# Side-chain substitutions in a nanobody designed against a DUF2591 protein

The target is a DUF2591 domain-containing protein from Paraburkholderia fungorum, and the binder is a 119-residue nanobody.

Target sequence: MDAFIDCLIYLDVPAAEMTTVHVSPNETLEIQVGVGLKVAAVYKTLDGWIADPDCAYWYGREGDTRYIWASAEPGGLLFCGRVESSLWSGWLTVLCARLSLVLGREVHDAEM

Starting nanobody sequence: QVQLVESGGGLVQAGGSLRLSCGASGTGASILFMGWYRQASGKQRELVASITSSGKTDYADSVKGRFTISRDNAKNTVYLQMNSLKPEDTAVYYCKALVRSGSKYPFYWGQGTQVTVSS

Modelled complex:
């Protein structure tokens, strides 16, 4: 039986490389094309993606059996959730590979 | 070195309240993300509540409506207000935080604080 785990990782994609493209009901937009749009494009390709105007989600939301969400933090990209251990391992491997491809460099766990 | 200091644990009757605190110390330290985790005897450590640098909060289903996570950026401290406590909330509570330390962003664990809820 594949066990559920509390997932947490912080990837080394610094905020200085990411200009947040924020589209809200008030349409607040800070233009800087580049890393943020590439990251958002990668997010949509990962299994379980859920279109949500407020946050990036995969498989579900907080409180569901399975979920992953992402947050852009000053020093990198934070991913939190609760999924089966094997799902997390595979999903994270694909995430890191696709981010590395679009960014043109290896993306690593910033804790290490 | 950055250290996380937890406080506020103790013994409380069912239905009571406790407020846990987790503060970061160290030169230039600031808490970005923080999660409260708990580990009951014989069980795996589980996430209870988390808060991001922008203030987004998430809660485990078992604590929704009873626990509230908040932060005080001026004090570099994150709180967990625990209301309507139940015996099943008995556990060691740990904070885990992403803390900016100069140009690095490591995760740290606190030492844990015991919460015991008597029936």
């Amino acid at each position: 039986m594949d066990a559920f785990i509390d997932c947490l990782i912080y990837l080394d994609v610094p905020a200085a490389e990411m200009t947040t493209v924020h589209v809200s009901p008030n349409e607040t937009l800070e233009i800087q094309v580049g890393v943020g749009l590439k990251v958002a494009a990668v997010y949509k390709t990962l299994d379980g993606w859920i279109a949500d105007p407020d946050c990036a989600y995969w498989y579900g939301r907080e409180g569901d059996t399975r979920y992953i969400w992402a947050s852009a933090e000053p020093g990198g990209l934070l991913f939190c959730g609760r999924v089966e251990s094997s799902l997390w391992s595979g999903w994270l491997t694909v995430l890191c590979a696709r981010l590395s491809l679009v960014l043109g460099r290896e993306v690593h766990d910033a804790e290490m | 070195q950055v250290q996380l200091v937890e406080s506020g644990g103790g013994l409380v009757q069912a239905g009571g309240s406790l407020r846990l605190s987790c503060g970061a110390s160290g030169t230039g330290a600031s808490i970005l993300f923080m999660g409260w985790y708990r580990q009951a005897s014989g069980k795996q450590r589980e996430l209870v509540a988390s808060i991001t640098s922008s203030g987004k909060t998430d809660y485990a289903d078992s604590v929704k409506g009873r626990f509230t996570i908040s932060r005080d950026n001026a004090k570099n401290t994150v709180y967990l207000q625990m209301n309507s406590l139940k015996p099943e909330d008995t556990a060691v509570y740990y904070c885990k935080a992403l803390v900016r330390s100069g140009s690095k962003y490591p995760f740290y664990w606190g030492q844990g604080t015991q919460v015991t809820v008597s029936s």

The site centres on strands of the target that display hydrophobic and aromatic side chains, including Leu8, Tyr10, Trp69, Leu78 and Cys80. Among and around them lie the acidic residues Asp6, Glu62, Glu73 and Glu111. In the starting design, the nanobody's CDR1 rests on the leucines and Cys80, CDR2 covers Trp69 and its surroundings, and CDR3 meets Leu8 and Tyr10.

All structures and binding effects described here are computational estimates that only experiments could confirm. Residues are numbered sequentially along each chain, without an antibody numbering scheme. Every substitution is made in the nanobody, on the best design so far.

## T52I

The CDR2 substitution T52I gives a mutant that is predicted to bind worse than the starting design. Thr52 lies against the target's Trp69, whereas the isoleucine mutant cannot be placed reliably on the target. Isoleucine keeps threonine's branching but is larger and has no hydroxyl, so either size or polarity may matter. Thr52 is retained.

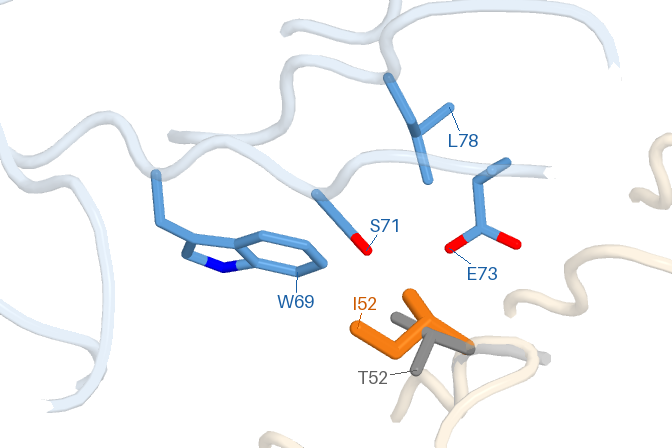
T52I is overlaid on the earlier design's pose near Trp69, Ser71, Glu73 and Leu78, with the old side chain in gray, the new one in orange and target residues in blue. Only one of the repeated predictions is pictured each time, with dashes for its possible hydrogen bonds; the discussion ignores those that don't recur across predictions.

## L32I

With L32I in CDR1, the nanobody is predicted to bind better. Leu32 only grazes the target's Tyr10, Glu73 and Pro74, while Ile32 sits firmly against Tyr10 and Glu73. In CDR2, Thr52 and the backbone of Ser54 gain hydrogen bonds to Glu73, and Ser54 also bonds to the target's Ser71. The nanobody's Phe107 loses contact with Tyr10 and Glu111. Moving the branch closer to the backbone appears to improve the fit of both CDR1 and CDR2, and Ile32 is carried forward.

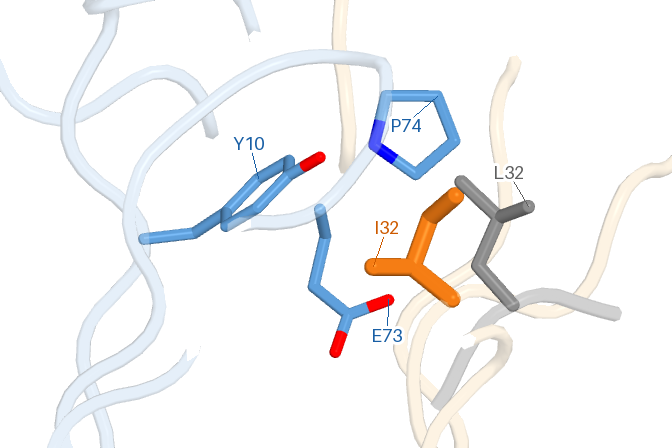
L32I is shown beside the target's Tyr10, Glu73 and Pro74.

## K56R

The K56R mutant, altered in CDR2, is predicted to bind far worse. In the best design so far, Lys56 lies along the target's Cys55 and Trp69 and forms a salt bridge with Glu62. Arginine yields no dependable model of the complex. Since the positive charge is preserved, its broader guanidinium group may be the difficulty. Lysine stays.

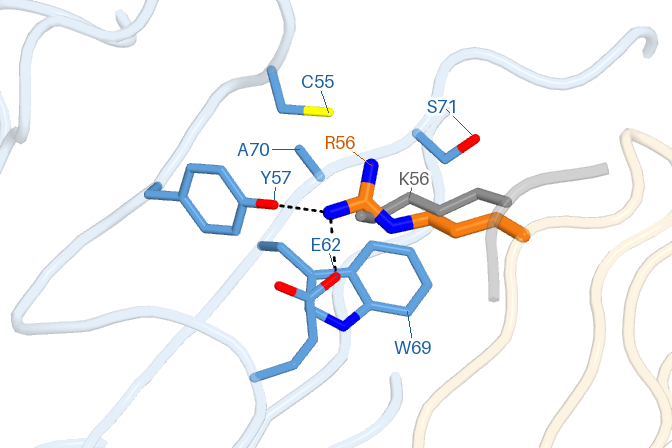
K56R is shown with the target's Cys55, Tyr57, Glu62 and Trp69.

## F107W

Enlarging a CDR3 aromatic residue through F107W leads to much worse predicted binding. Phe107 rests on the target's Leu8, but with tryptophan the position of the nanobody becomes uncertain. The double ring may be too large for this space, and phenylalanine is kept.

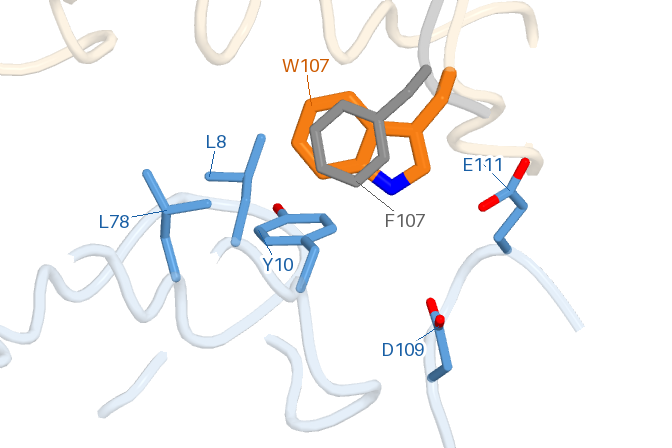
F107W is shown near the target's Leu8, Tyr10, Leu78 and Glu111.

## T52K

T52K is predicted to bind worse than the best design so far. With Ile32 present, Thr52 nestles against the target's Trp69 and Leu78 and hydrogen-bonds to Glu73. Lysine could in principle pair with that glutamate, yet no reliable binding arrangement emerges. Together with T52I, this suggests a need for a small polar side chain, and threonine remains.

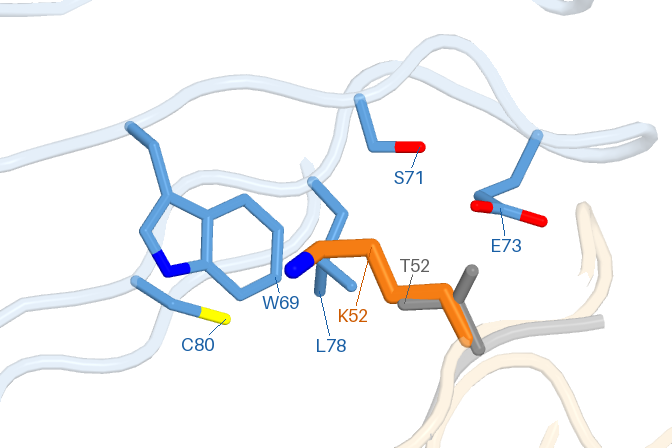
T52K is overlaid on the earlier design's pose among the target's Trp69, Glu73, Leu78 and Cys80.

## D58Q

Predicted binding is worse after D58Q in CDR2. Asp58 lies against the target's Glu62, Tyr67 and Trp69 and hydrogen-bonds to both aromatic residues. Gln58 still touches Glu62 and Trp69 but bonds to Tyr57 instead. The nanobody's Phe33 gains contact with Trp69, while the Lys56 salt bridge disappears, as do the hydrogen bonds from Ser54 to the target's Ser71 and from the Leu47 backbone to its Asp6. The longer, neutral side chain seems to disturb the surrounding polar network, so it is not adopted.

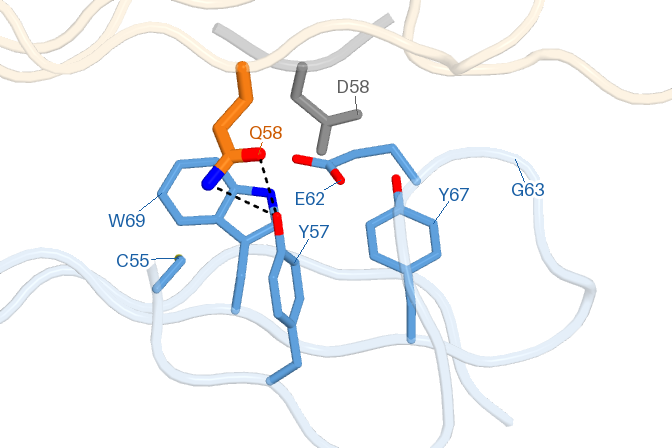
D58Q is shown with the target's Tyr57, Glu62, Tyr67 and Trp69.

## S53Y

The nanobody carrying S53Y in CDR2 is predicted to bind far better. Ser53 hydrogen-bonds to the target's Glu73. Tyr53 bonds to that residue through its backbone and adds contact with the target's Pro74. The neighbouring Thr52 now also presses against Glu73, although the framework residue Asp61 moves off the target's Gly63. Aromatic rings pair well with proline, and covering this loop residue plausibly accounts for the gain. Tyr53 joins Ile32 in the best design so far.

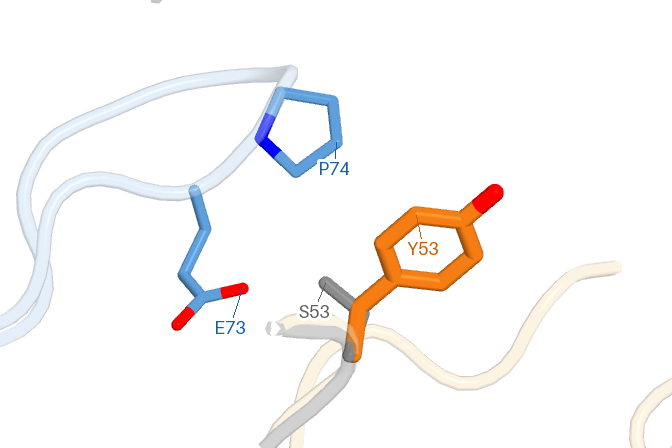
S53Y is shown next to the target's Glu73 and Pro74.

## L98I

L98I, in CDR3, is predicted to bind much worse. Leu98 leans on the target's Tyr10, and its isomer leaves the complex without a well-defined arrangement. The same exchange is favourable at position 32, which suggests that local shape, beyond hydrophobicity, decides between the two. Leu98 is preserved.

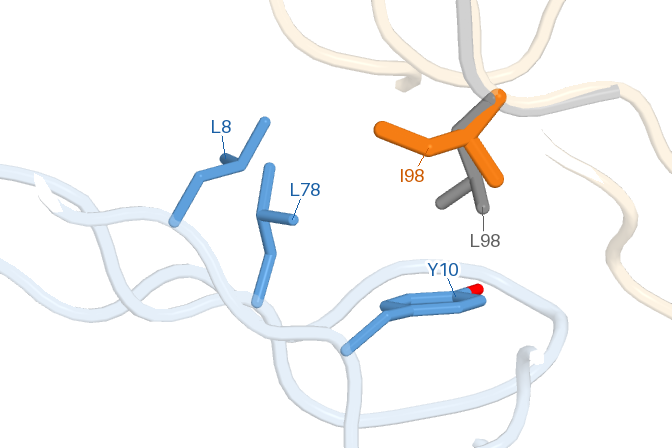
L98I is overlaid on the earlier design's pose near the target's Leu8, Tyr10 and Leu78.

## D58H

Histidine at position 58, in the D58H mutant, makes predicted binding far worse. His58 stays against the target's Glu62 and Trp69 but leaves Tyr67 and reproduces none of the aspartate's hydrogen bonds. Elsewhere, Thr52 parts from the target's Leu78 and Lys64 loses its bond to the Glu62 backbone, while Phe107 regains Glu111. Both replacements at this position give up the bonds to Tyr67 and Trp69, implying that a short carboxylate suits those donors. Asp58 stays.

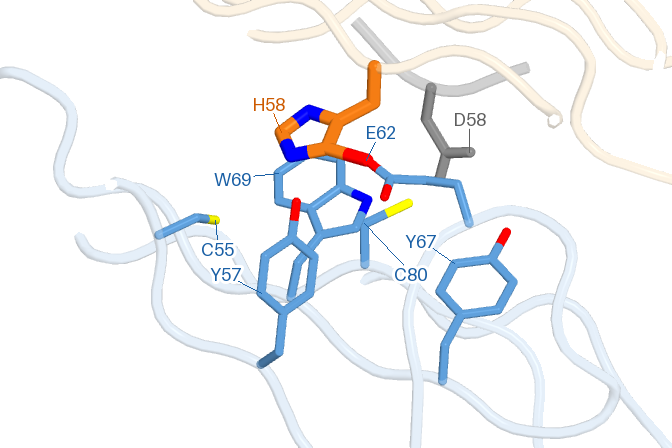
D58H is shown among the target's Glu62, Tyr67 and Trp69.

## P106V

The CDR3 mutant P106V is predicted to bind far worse. Pro106 only brushes the target's Glu111, yet valine leaves the nanobody with no trustworthy placement. So faint a contact does not explain the loss, and proline's restraint on the loop backbone may be what matters. The substitution is discarded.

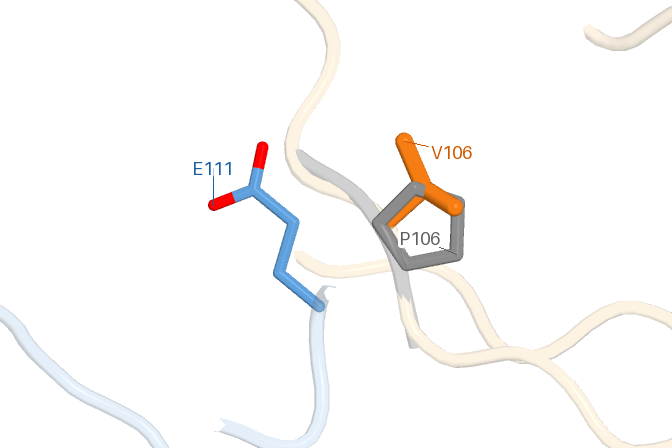
P106V is overlaid on the earlier design's pose beside the target's Glu111.

## F33Y

Adding a hydroxyl in CDR1 through F33Y gives better predicted binding. In the best design so far, Phe33 covers the target's Leu8 and Leu78. Tyr33 keeps these contacts and reaches Cys80, which phenylalanine also touches in the starting design. No new hydrogen bond appears, so the benefit may come from fuller coverage of this hydrophobic patch. Tyr33 is carried forward with Ile32 and Tyr53.

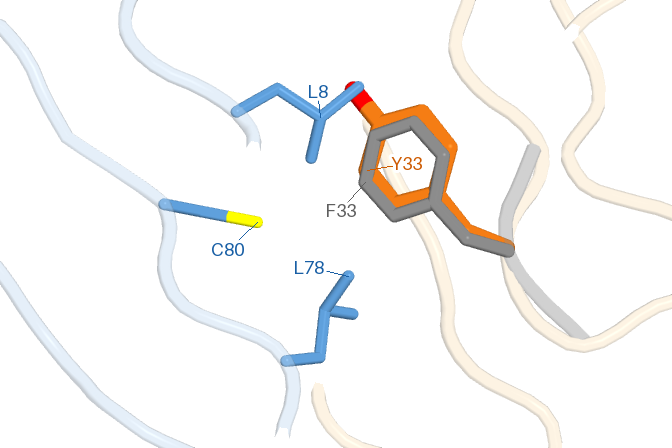
F33Y is shown against the target's Leu8, Leu78 and Cys80.

## P106Y

P106Y yields a nanobody that is predicted to bind worse. Despite its size, Tyr106 makes only the same glancing contact with the target's Glu111 as proline. Nearby in CDR3, Lys104 loses its hydrogen bond to the backbone of the target's Met112, and Tyr105 slips off Gly75. These losses fit a role for proline in positioning its neighbours, and it is kept.

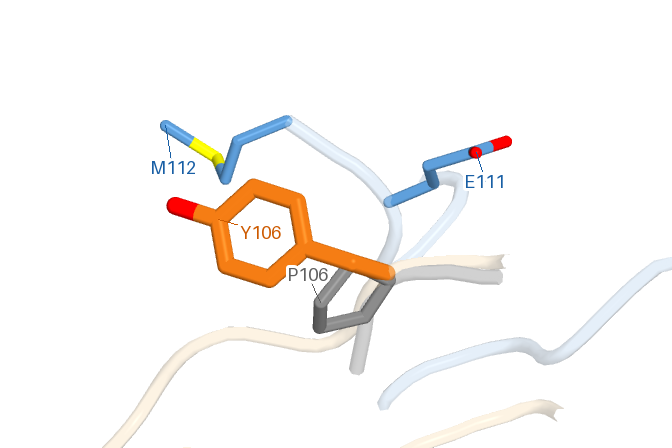
P106Y is shown near the target's Glu111 and Met112.

## K56R in the presence of Tyr33 and Tyr53

In this background, K56R is again predicted to bind far worse. This time its contacts can be examined: Arg56 preserves lysine's packing against the target's Cys55 and Trp69 and its salt bridge with Glu62, and adds a hydrogen bond to Tyr57. The only loss is the bond from the nanobody's Ser54 to the target's Ser71, which hardly explains so large a drop. Lys56 is retained.

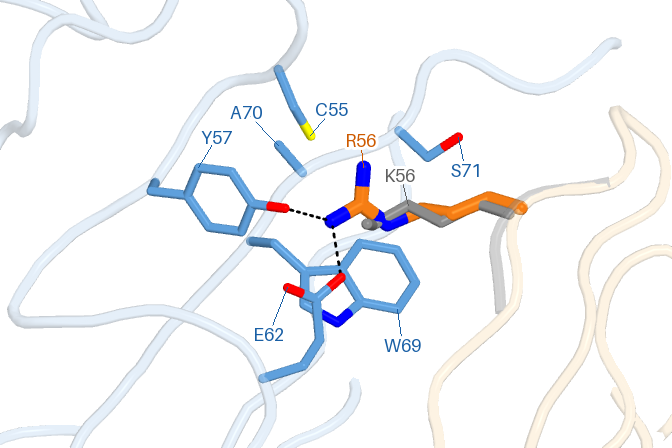
K56R is shown with the target's Cys55, Tyr57, Glu62, Trp69 and Ser71.

## S50N

For S50N in CDR2, the prediction is worse binding. Ser50 lies just within reach of the target's Trp69, and Asn50 grazes both Trp69 and Cys80. The contacts give no clear cause, though an amide without a hydrogen-bonding partner may be costly beside these nonpolar residues. Serine remains.

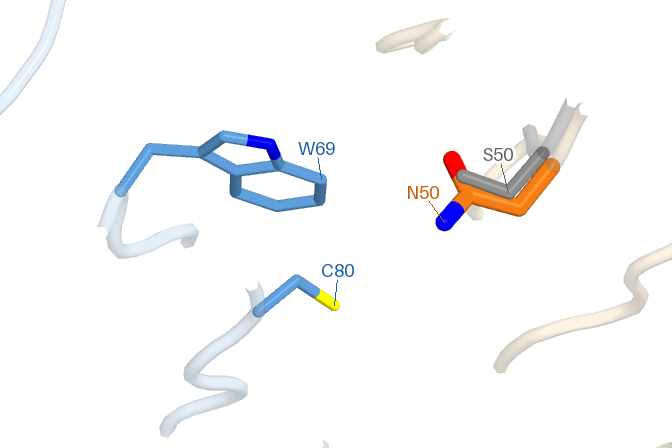
S50N is shown beside the target's Trp69 and Cys80.

## Y33S

Trimming the CDR1 ring away through Y33S gives a mutant that is predicted to bind much worse. Tyr33 spans the target's Leu8, Leu78 and Cys80, whereas serine produces no convincing complex. As both phenylalanine and tyrosine cover this patch, the ring is probably the main requirement, and a hydroxyl alone cannot replace it. Tyr33 stays.

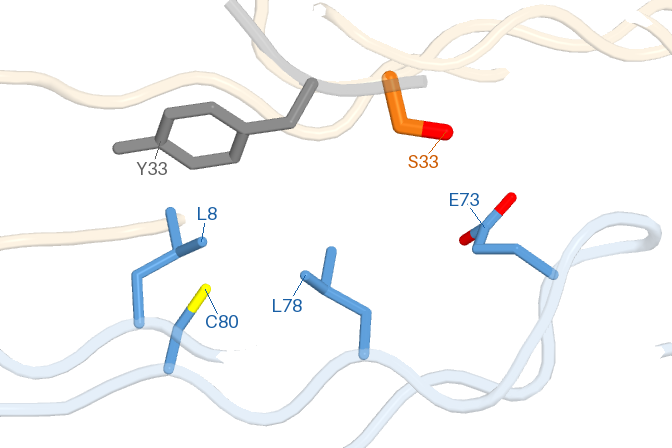
Y33S is shown with the target's Leu8, Glu73, Leu78 and Cys80.

## P106A

With P106A, the nanobody is predicted to bind far worse. Alanine has no persistent contact with the target, where proline lightly touches Glu111. Lys104 again loses its hydrogen bond to the Met112 backbone. Farther away, the Leu47 backbone releases the target's Asp6, and Lys64 releases the Glu62 backbone. Small, branched and aromatic replacements all fare worse here, which points to proline's effect on loop conformation. Pro106 is retained.

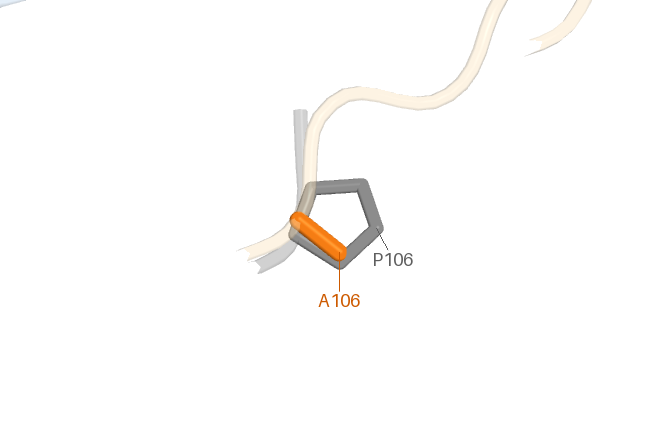
P106A is shown with the previous nanobody overlaid on the new pose, and no target residue is near enough to be drawn.

## The resulting design and what the target favours

The best design overall combines L32I, F33Y and S53Y. It is predicted to bind far better than the starting nanobody, and its interface is modelled with confidence.

Final nanobody sequence: QVQLVESGGGLVQAGGSLRLSCGASGTGASIIYMGWYRQASGKQRELVASITYSGKTDYADSVKGRFTISRDNAKNTVYLQMNSLKPEDTAVYYCKALVRSGSKYPFYWGQGTQVTVSS

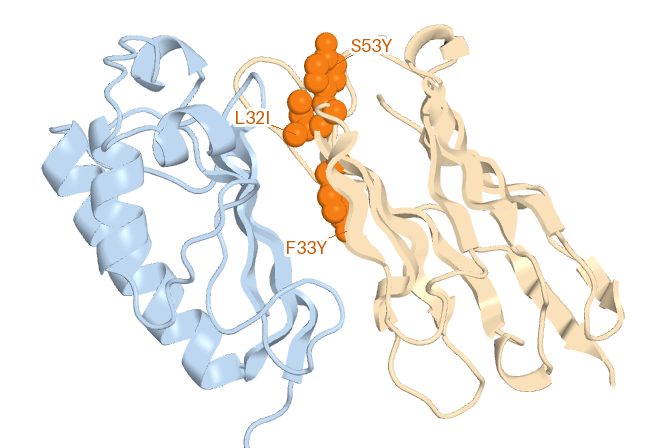
The whole final complex is shown with the target in pale blue, the nanobody in pale orange and the side chains that differ from the start as orange spheres.

The predictions favour closely fitted hydrophobic and aromatic side chains over the target's nonpolar patches. Nanobody position 33 calls for a ring across Leu8, Leu78 and Cys80, preferably tyrosine. The target's Tyr10 is best met by isoleucine at 32 and leucine at 98, and its Leu8 by phenylalanine at 107. At the edge of the site, tyrosine at 53 covers the target's Pro74.

Around the target's Trp69, the predictions favour a specific polar arrangement in CDR2. Thr52 and Ser54 hydrogen-bond to the target's Glu73, with Ser54 also reaching Ser71. Lys56 pairs with Glu62, and Asp58 accepts hydrogen bonds from Tyr67 and Trp69. In CDR3, proline is preferred at 106, probably because it holds Lys104 and Tyr105 against the target's C-terminal residues and Gly75.

The changes to avoid, according to these predictions, are larger side chains at 50, 52, 58 and 107, loss of the ring at 33, and replacement of Pro106. Even the conservative exchanges to arginine at 56 and isoleucine at 98 carry large predicted penalties, so this target appears to select for side-chain shape as well as charge and hydrophobicity.